# A minibinder for a Theileria Mdm35 family protein

Target sequence: MGSREKESGDSTSKSGENCKHLKDLYDQCFNNWFKHDFLKGNFNDKCKLKLKDYRACLVEFFEKKGNQKLVDMIKKFD

Starting binder sequence: DFFEALEEIFEIALKRINGSSEESIINSFKRVVLHHMLNYIEKTEDGEEAENIVKSFKKLYKTIKRKIKKYIKKKKQ

Structure prediction before any mutation:
């Protein structure tokens, strides 16, 4: 007893409830890229997809909370 | 304060601008701005505070984009 089917926290981007996992993955990529690429003049987009996933999760989270003005402001940031 | 520290870091990175495309350079700096903006927004529960955070980082991005274009033009000279 106590055996629960558990999915690891991977790919929990399906709901805004799990933006923390996407944030952790993105932060790890960003910190490495920042120190080893950005500050040395390597202007690549290594973490592009991780940032995209995390940003989308946060937007969805704020949409569910009714913060549409904030959502629009984040989406217009380019 | 945080914005002053970030601007100092950006000045360091501006000196490292090389033959990369203007778009790649701008996107990289934009990614740093977005990273910190989203980190601050995630920590706040107040919608008005979050809006002010976005406004502040948008101003920073506008400033750094202008500086990038100036540095690229200067290096081509």
């Amino acid at each position: 007893m106590g055996s629960r089917e558990k999915e690891s926290g991977d790919s929990t981007s399906k709901s805004g409830e799990n933006c923390k996992h996407l944030k952790d993955l993105y932060d790890q990529c960003f910190n490495n890229w920042f120190k080893h690429d950005f500050l040395k003049g390597n202007f690549n987009d290594k973490c592009k997809l991780k940032l995209k996933d995390y940003r989308a999760c946060l937007v969805e989270f704020f949409e569910k909370k009714g913060n549409q003005k904030l959502v629009d402001m984040i989406k217009k940031f380019d | 304060d945080f914005f002053e520290a970030l601007e100092e870091i950006f000045e360091i990175a501006l000196k490292r601008i090389n033959g990369s495309s203007e778009e790649s350079i701008i996107n990289s700096f934009k990614r740093v701005v977005l990273h910190h903006m989203l980190n601050y927004i995630e920590k706040t529960e107040d919608g008005e505070e979050a809006e002010n955070i976005v406004k502040s980082f948008k101003k920073l991005y506008k400033t750094i984009k202008r500086k990038i274009k100036k540095y690229i033009k200067k290096k081509k000279q």

The target is the mitochondrial distribution and morphology family 35/apoptosis protein of Theileria. Its site runs from an aromatic patch (F30, W33, F34, F38, F43), through a central stretch (Y26, L51, Y54, R55, L58), to a C-terminal surface (F62, K69, L70, M73, I74, F77). Helix 2 of the 77-residue binder spans the site, with helix 1 at the aromatic patch and helix 3 at the C-terminal surface.

All structures and effects on binding described here are computed predictions, not laboratory measurements. Each variant mutates the template, the best binder so far. Residues belong to the binder unless marked as the target's.

## Helix 2 and its flanks

Variant 1: How do I17V, S24D, I41V and F57M affect the starting binder?

Prediction: The modelled interface deteriorates. I41 reaches target F62 and I74, whereas the shorter valine reaches only F62. The other mutated positions keep their partners, so looser hydrophobic packing at 41 is a plausible cause.

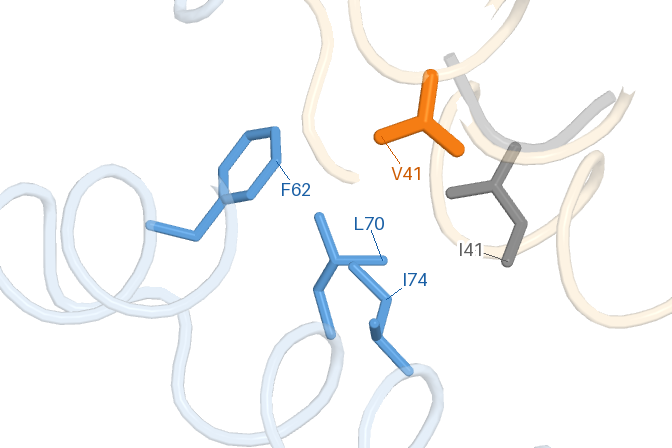
I41V beside target F62, L70 and I74, with the old side chain gray, the new one orange and target residues blue. Dashes in these pictures mark polar contacts in a single prediction; the text goes by what most predictions agree on, which may be fewer bonds.

Variant 2: What follows from I9H, A13Y, S20A and L38V?

Prediction: The modelled interface deteriorates sharply. The more polar H9 loses target F34, and V38 keeps target Y54 and L58 but not R55. Y13 stays against target F38 while F10 loses it, suggesting that the bulky tyrosine crowds its neighbour.

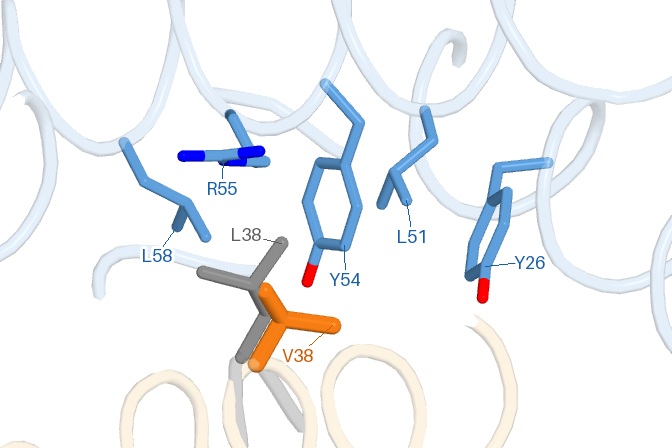
L38V among target Y54, R55 and L58.

Variant 3: What do R16N, I25V, R31M and L34E do?

Prediction: The modelled interface improves, and this variant becomes the template. R31 meets target W33, D45 and the N44 backbone; the flexible, nonpolar M31 settles among target F30, W33, C47 and L51. E34 retains leucine's contact with target F77 and adds a salt bridge to target R55. N16 trades target K40 for a hydrogen bond to the target's L39 backbone. Any of these may contribute.

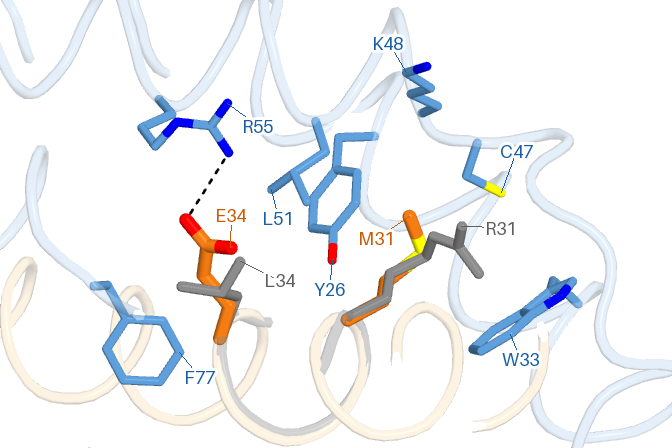
R31M and L34E with target W33, C47, L51, R55 and F77.

Variant 4: How does the template respond to I9W, V33F, M37Y and K58M?

Prediction: Its modelled interface deteriorates. The enlarged side chains keep their partners, and Y37 adds a hydrogen bond to the target's M73 backbone. However, M58 loses target F77, and F29 loses target F38 and F43, perhaps because the added bulk shifts helix 2.

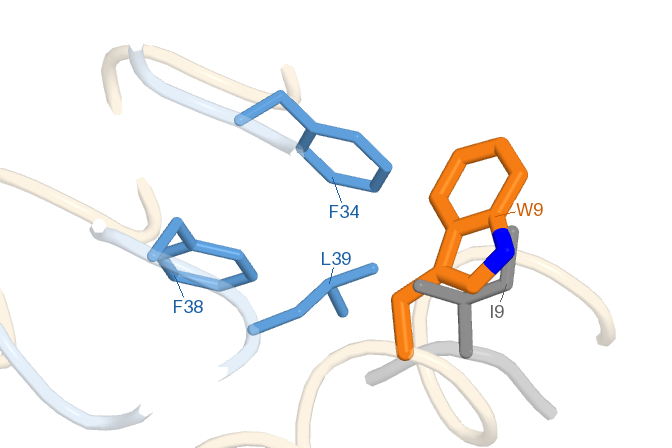
I9W near target F34, F38 and L39.

Variant 5: What happens with N16K, N39Q, Y61N and T63K?

Prediction: Together they improve the modelled interface, and all are carried forward into the template. K16 lies along target K40 and G41 instead of bonding to the L39 backbone. Q39 gives up a hydrogen bond to target K23, N61 keeps target F77 but not D78, and K63 has no stable partner. Elsewhere, S28 gains a hydrogen bond to the target's N44 backbone and M31 reaches target K48, so the benefit may be indirect.

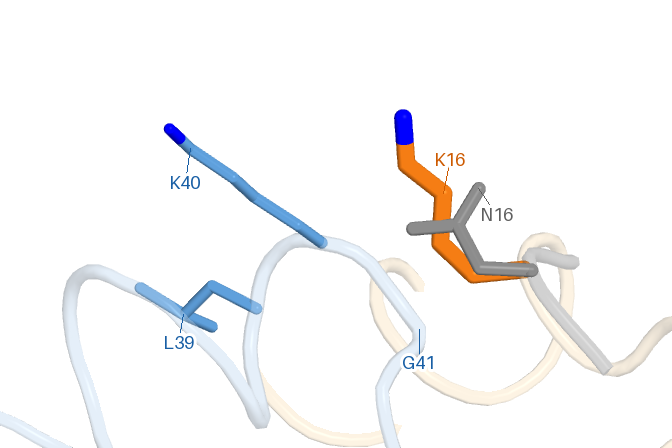
N16K alongside target L39, K40 and G41.

## The aromatic patch

Variant 6: What is the effect of F29E, V32A, K55R and N61G?

Prediction: The modelled interface deteriorates greatly. E29 loses the phenylalanine's contacts with target F38 and F43, and A32 keeps target F30 and W33 but loses F34 and F38. Uncovering these rings probably matters, though R55 also sits near the like-charged target K69, and G61 leaves target F77.

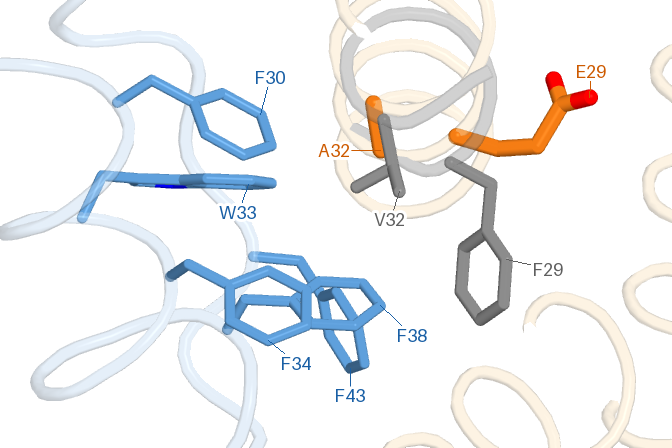
V32A and F29E facing target F30, W33, F34, F38 and F43.

Variant 7: How do E7M, S28G, M31A and E45K fare?

Prediction: The modelled interface holds about level. G28 loses serine's hydrogen bonds to the target backbone at F43 and N44, A31 retains only target W33, and K45 loses the salt bridge to target K14. The contacts do not explain why these losses are tolerated.

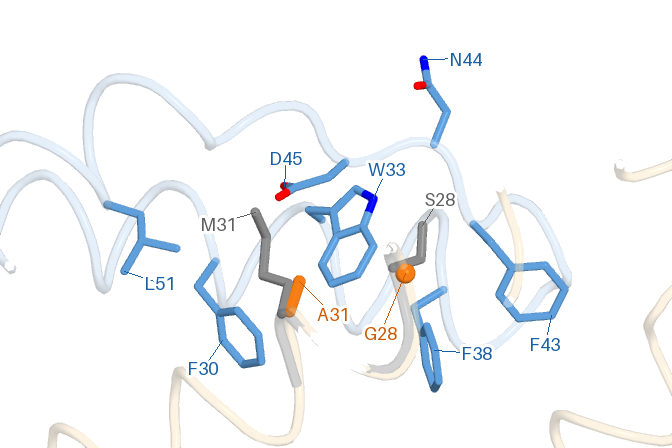
M31A and S28G with target F30, W33, F43, N44 and L51.

## The C-terminal surface and adjoining contacts

Variant 8: What comes of I9L, I41E, A50V and V54A?

Prediction: Here the modelled interface deteriorates. Position 41 moves from target F62 and I74 to L70 and M73, while V50 adds target M73 to its contact with L70. A carboxylate is costly to bury among nonpolar side chains, making I41E a likely contributor.

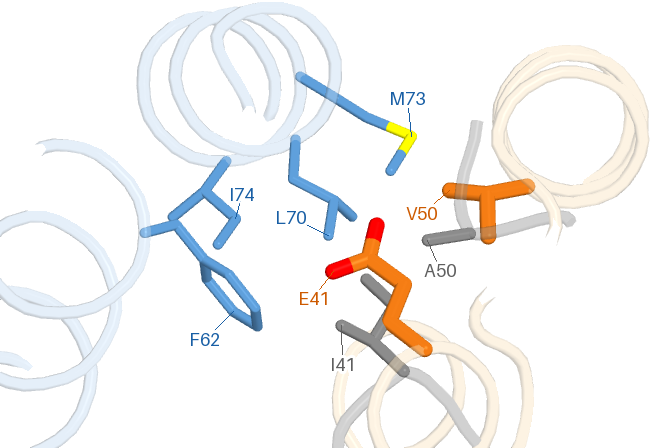
I41E and A50V against target F62, L70, M73 and I74.

Variant 9: What do K30L, V33I, F57Y and N61L bring?

Prediction: The modelled interface rates about the same. All four new side chains touch target F77, Y57 more fully than the phenylalanine it replaces, and L30 also reaches target D78. The surroundings of that target ring seem to accept varied side chains.

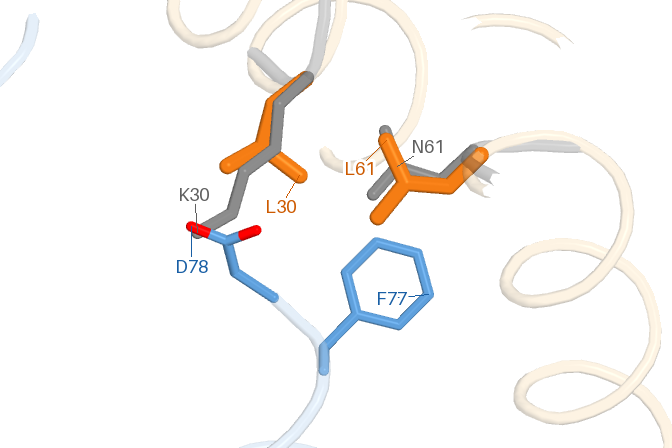
K30L and N61L around target F77 and D78.

Variant 10: Where do S28N, V32P, E51Q and F57E lead?

Prediction: The modelled interface deteriorates severely. The binder cannot be placed reliably, so its new contacts are unknown. In the template, S28 and V32 face the aromatic patch. Proline lacks the backbone NH that a helix uses for hydrogen bonding and may distort helix 2, although its effect is not isolated.

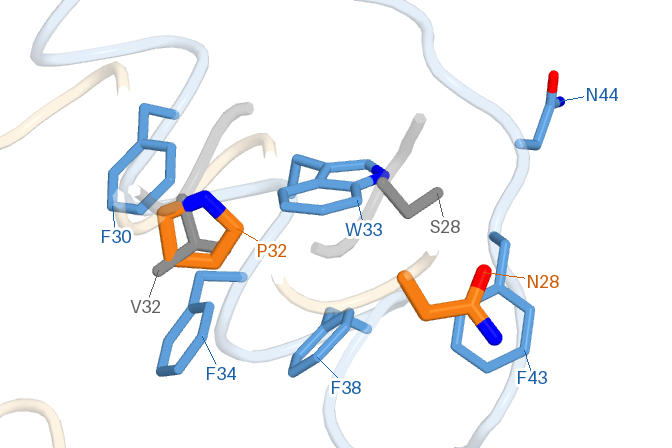
S28N and V32P with target F30, W33, F34, F38 and F43.

Variant 11: What results from A13K, E51L, K58M and N61D?

Prediction: The modelled interface deteriorates. L51 gains target L70 but forfeits the salt bridge to target K69. K13 adds a hydrogen bond to the target's L39 backbone, yet I9 and K16 lose their contacts. A long side chain at 13 may unsettle helix 1.

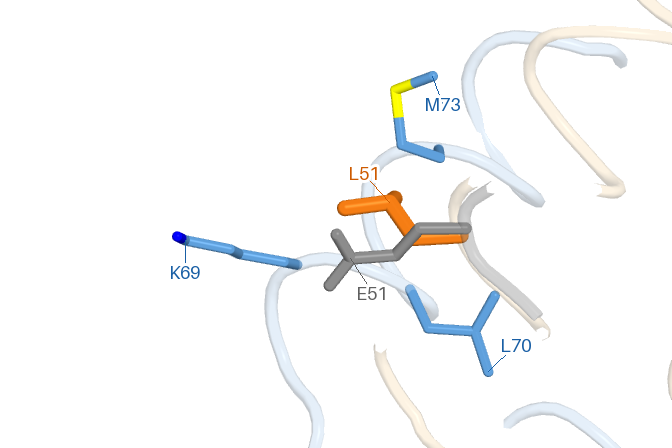
E51L beside target K69, L70 and M73.

Variant 12: How does a binder with I9V, E34D, E45K and V54A compare?

Prediction: Relative to the template, the modelled interface deteriorates. D34 still touches target F77 but loses the salt bridge to target R55, presumably because aspartate is too short. K45 loses its bridge too, though variant 7 tolerates that. V9 and A54 keep their partners with less nonpolar surface.

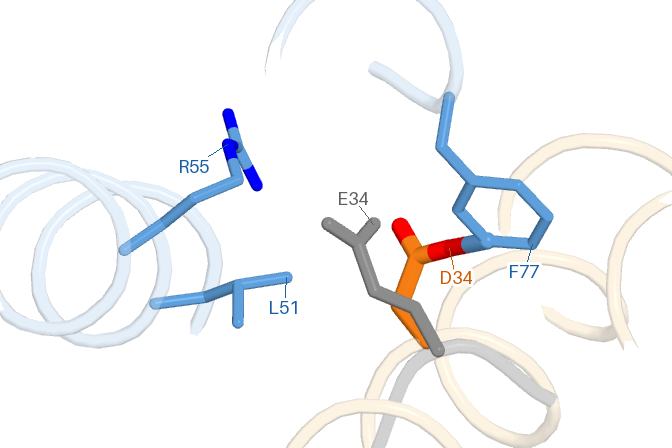
E34D near target L51, R55 and F77.

Variant 13: What about I9V, K30N, V54W and F57V?

Prediction: With these mutations the modelled interface deteriorates. W54 extends beyond target M73 to K76 and F77, while positions 30, 33 and 57 lose touch with target F77. The large indole may displace that ring's other partners.

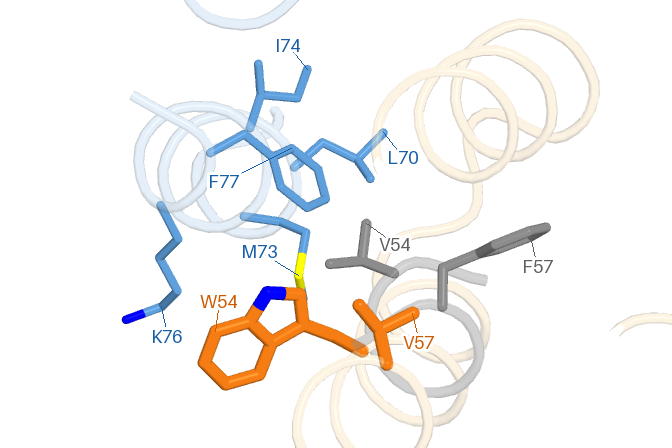
V54W and F57V by target M73, K76 and F77.

## The aromatic patch and target Y26

Variant 14: What happens on introducing F10L, S28G, E45R and N61R?

Prediction: The modelled interface deteriorates steeply. G28 loses its hydrogen bonds to the target and R45 its salt bridge, but similar losses are tolerated in variant 7. L10 still meets target F38, and R61 adds a bond to the target's F77 backbone. Removing the ring at 10 may loosen helix 1, since I9 loses target F34, but the contacts leave the cause uncertain.

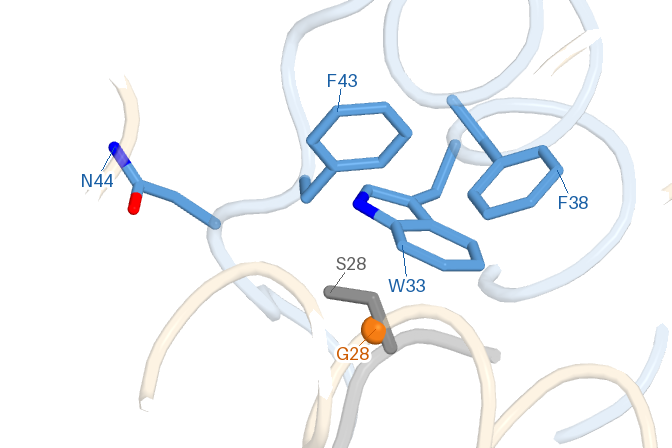
S28G next to target W33, F38, F43 and N44.

Variant 15: How do F10A, S28G, V33T and E51V play out?

Prediction: A large deterioration of the modelled interface follows. A10 loses target F38, G28 only grazes the aromatic patch, and T33 hardly reaches target F77. V51 gains target L70 but loses the salt bridge to target K69. These losses may compound one another.

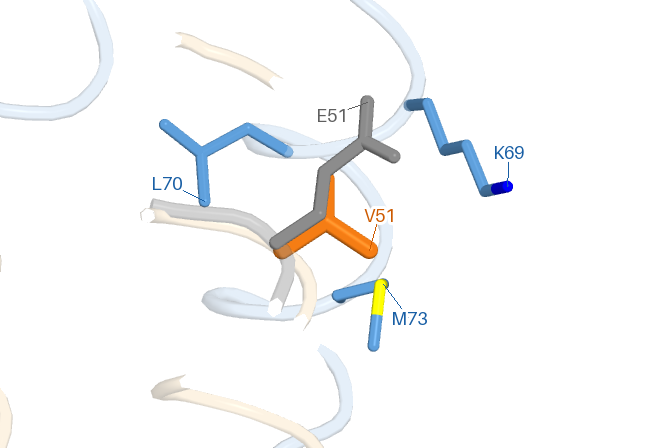
E51V with target K69, L70 and M73.

Variant 16: What is expected of S24Y, S28V, H35V and E45D?

Prediction: The modelled interface deteriorates sharply. V28 keeps only target W33, losing F38 and the backbone hydrogen bonds, while Y24 leans on target F43. V35 cannot form histidine's hydrogen bond to target Y26, and the salt bridge from 45 switches from target K14 to K65. Since glycine can be tolerated at 28, branched valine may be too bulky there.

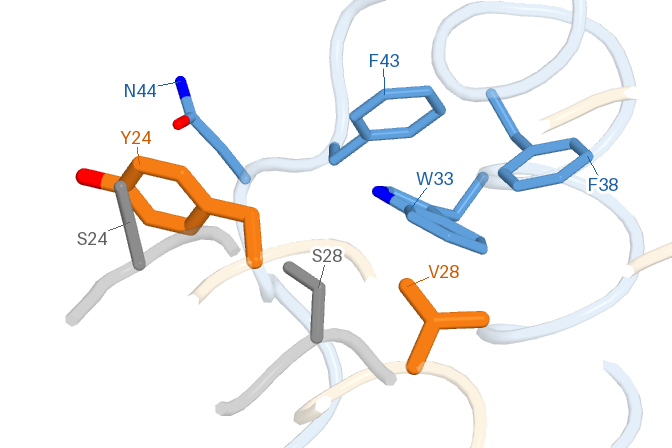
S28V and S24Y near target W33, F38, F43 and N44.

Variant 17: What is the outcome of I17T, H35Y, E45D and E51Q?

Prediction: The modelled interface neither improves nor deteriorates appreciably. The hydrogen bond from 35 moves from target Y26 to D27, with the new ring still against target Y26 and F30. Q51 replaces the salt bridge to target K69 with a hydrogen bond to target N67. These exchanges may roughly balance.

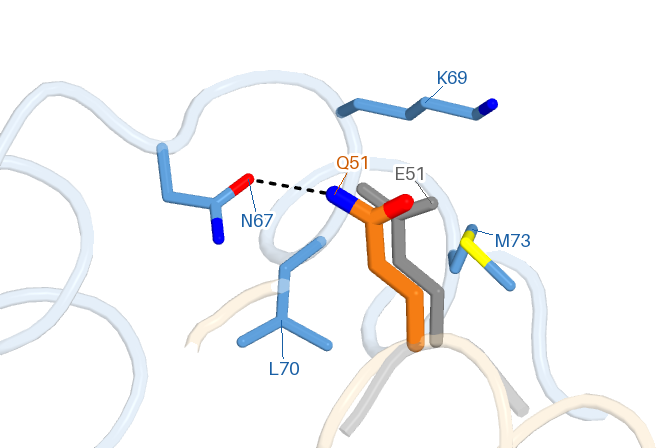
E51Q among target N67, K69, L70 and M73.

Variant 18: How do F10A, H35F, T44S and A50K affect the template?

Prediction: The modelled interface deteriorates. A10 again loses target F38. F35 rests against target Y26, D27 and F30 without a hydrogen bond, and K50 brings a charge near the nonpolar target F62 and L70. Each could carry a cost.

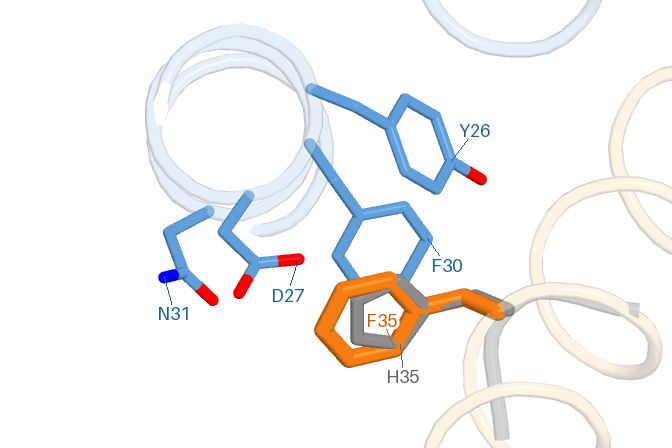
H35F beside target Y26, D27 and F30.

## The whole interface

The best design overall is variant 5, which differs from the start by R16K, I25V, R31M, L34E, N39Q, Y61N and T63K. Its interface is confidently predicted and improves on the starting model.

Final sequence: DFFEALEEIFEIALKKINGSSEESVINSFKMVVEHHMLQYIEKTEDGEEAENIVKSFKKLNKKIKRKIKKYIKKKKQ

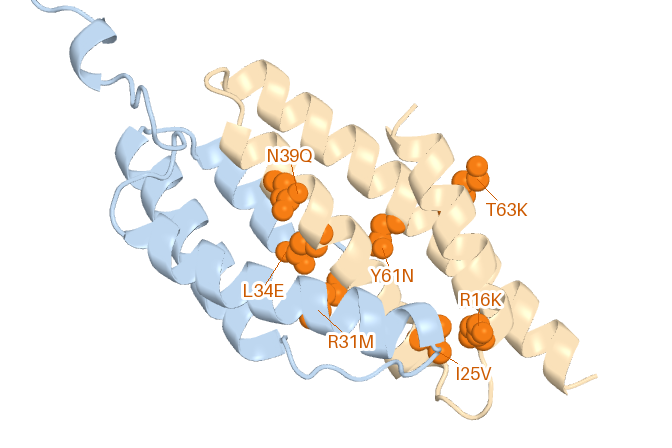
The final complex, with the target pale blue, the binder pale orange and side chains that differ from the start as orange spheres.

Because mutations come in groups, the preferences of single positions are inferences. At the aromatic patch, the predictions favor hydrophobic cover from I9, F10, F29 and V32, with small residues at 13 and 28. Methionine suits 31, though alanine can be tolerated. In the central stretch they favor leucine at 38, a hydrogen-bonding ring such as histidine or tyrosine at 35, and glutamate at 34, long enough to reach target R55. At the C-terminal surface they favor isoleucine at 41, alanine at 50, valine at 54 and glutamate or glutamine at 51, with more freedom around target F77.

The predictions disfavor variants that put proline in helix 2, place charge at 29 or 41, remove the ring at 10, or crowd 13, 28 or 54 with larger side chains.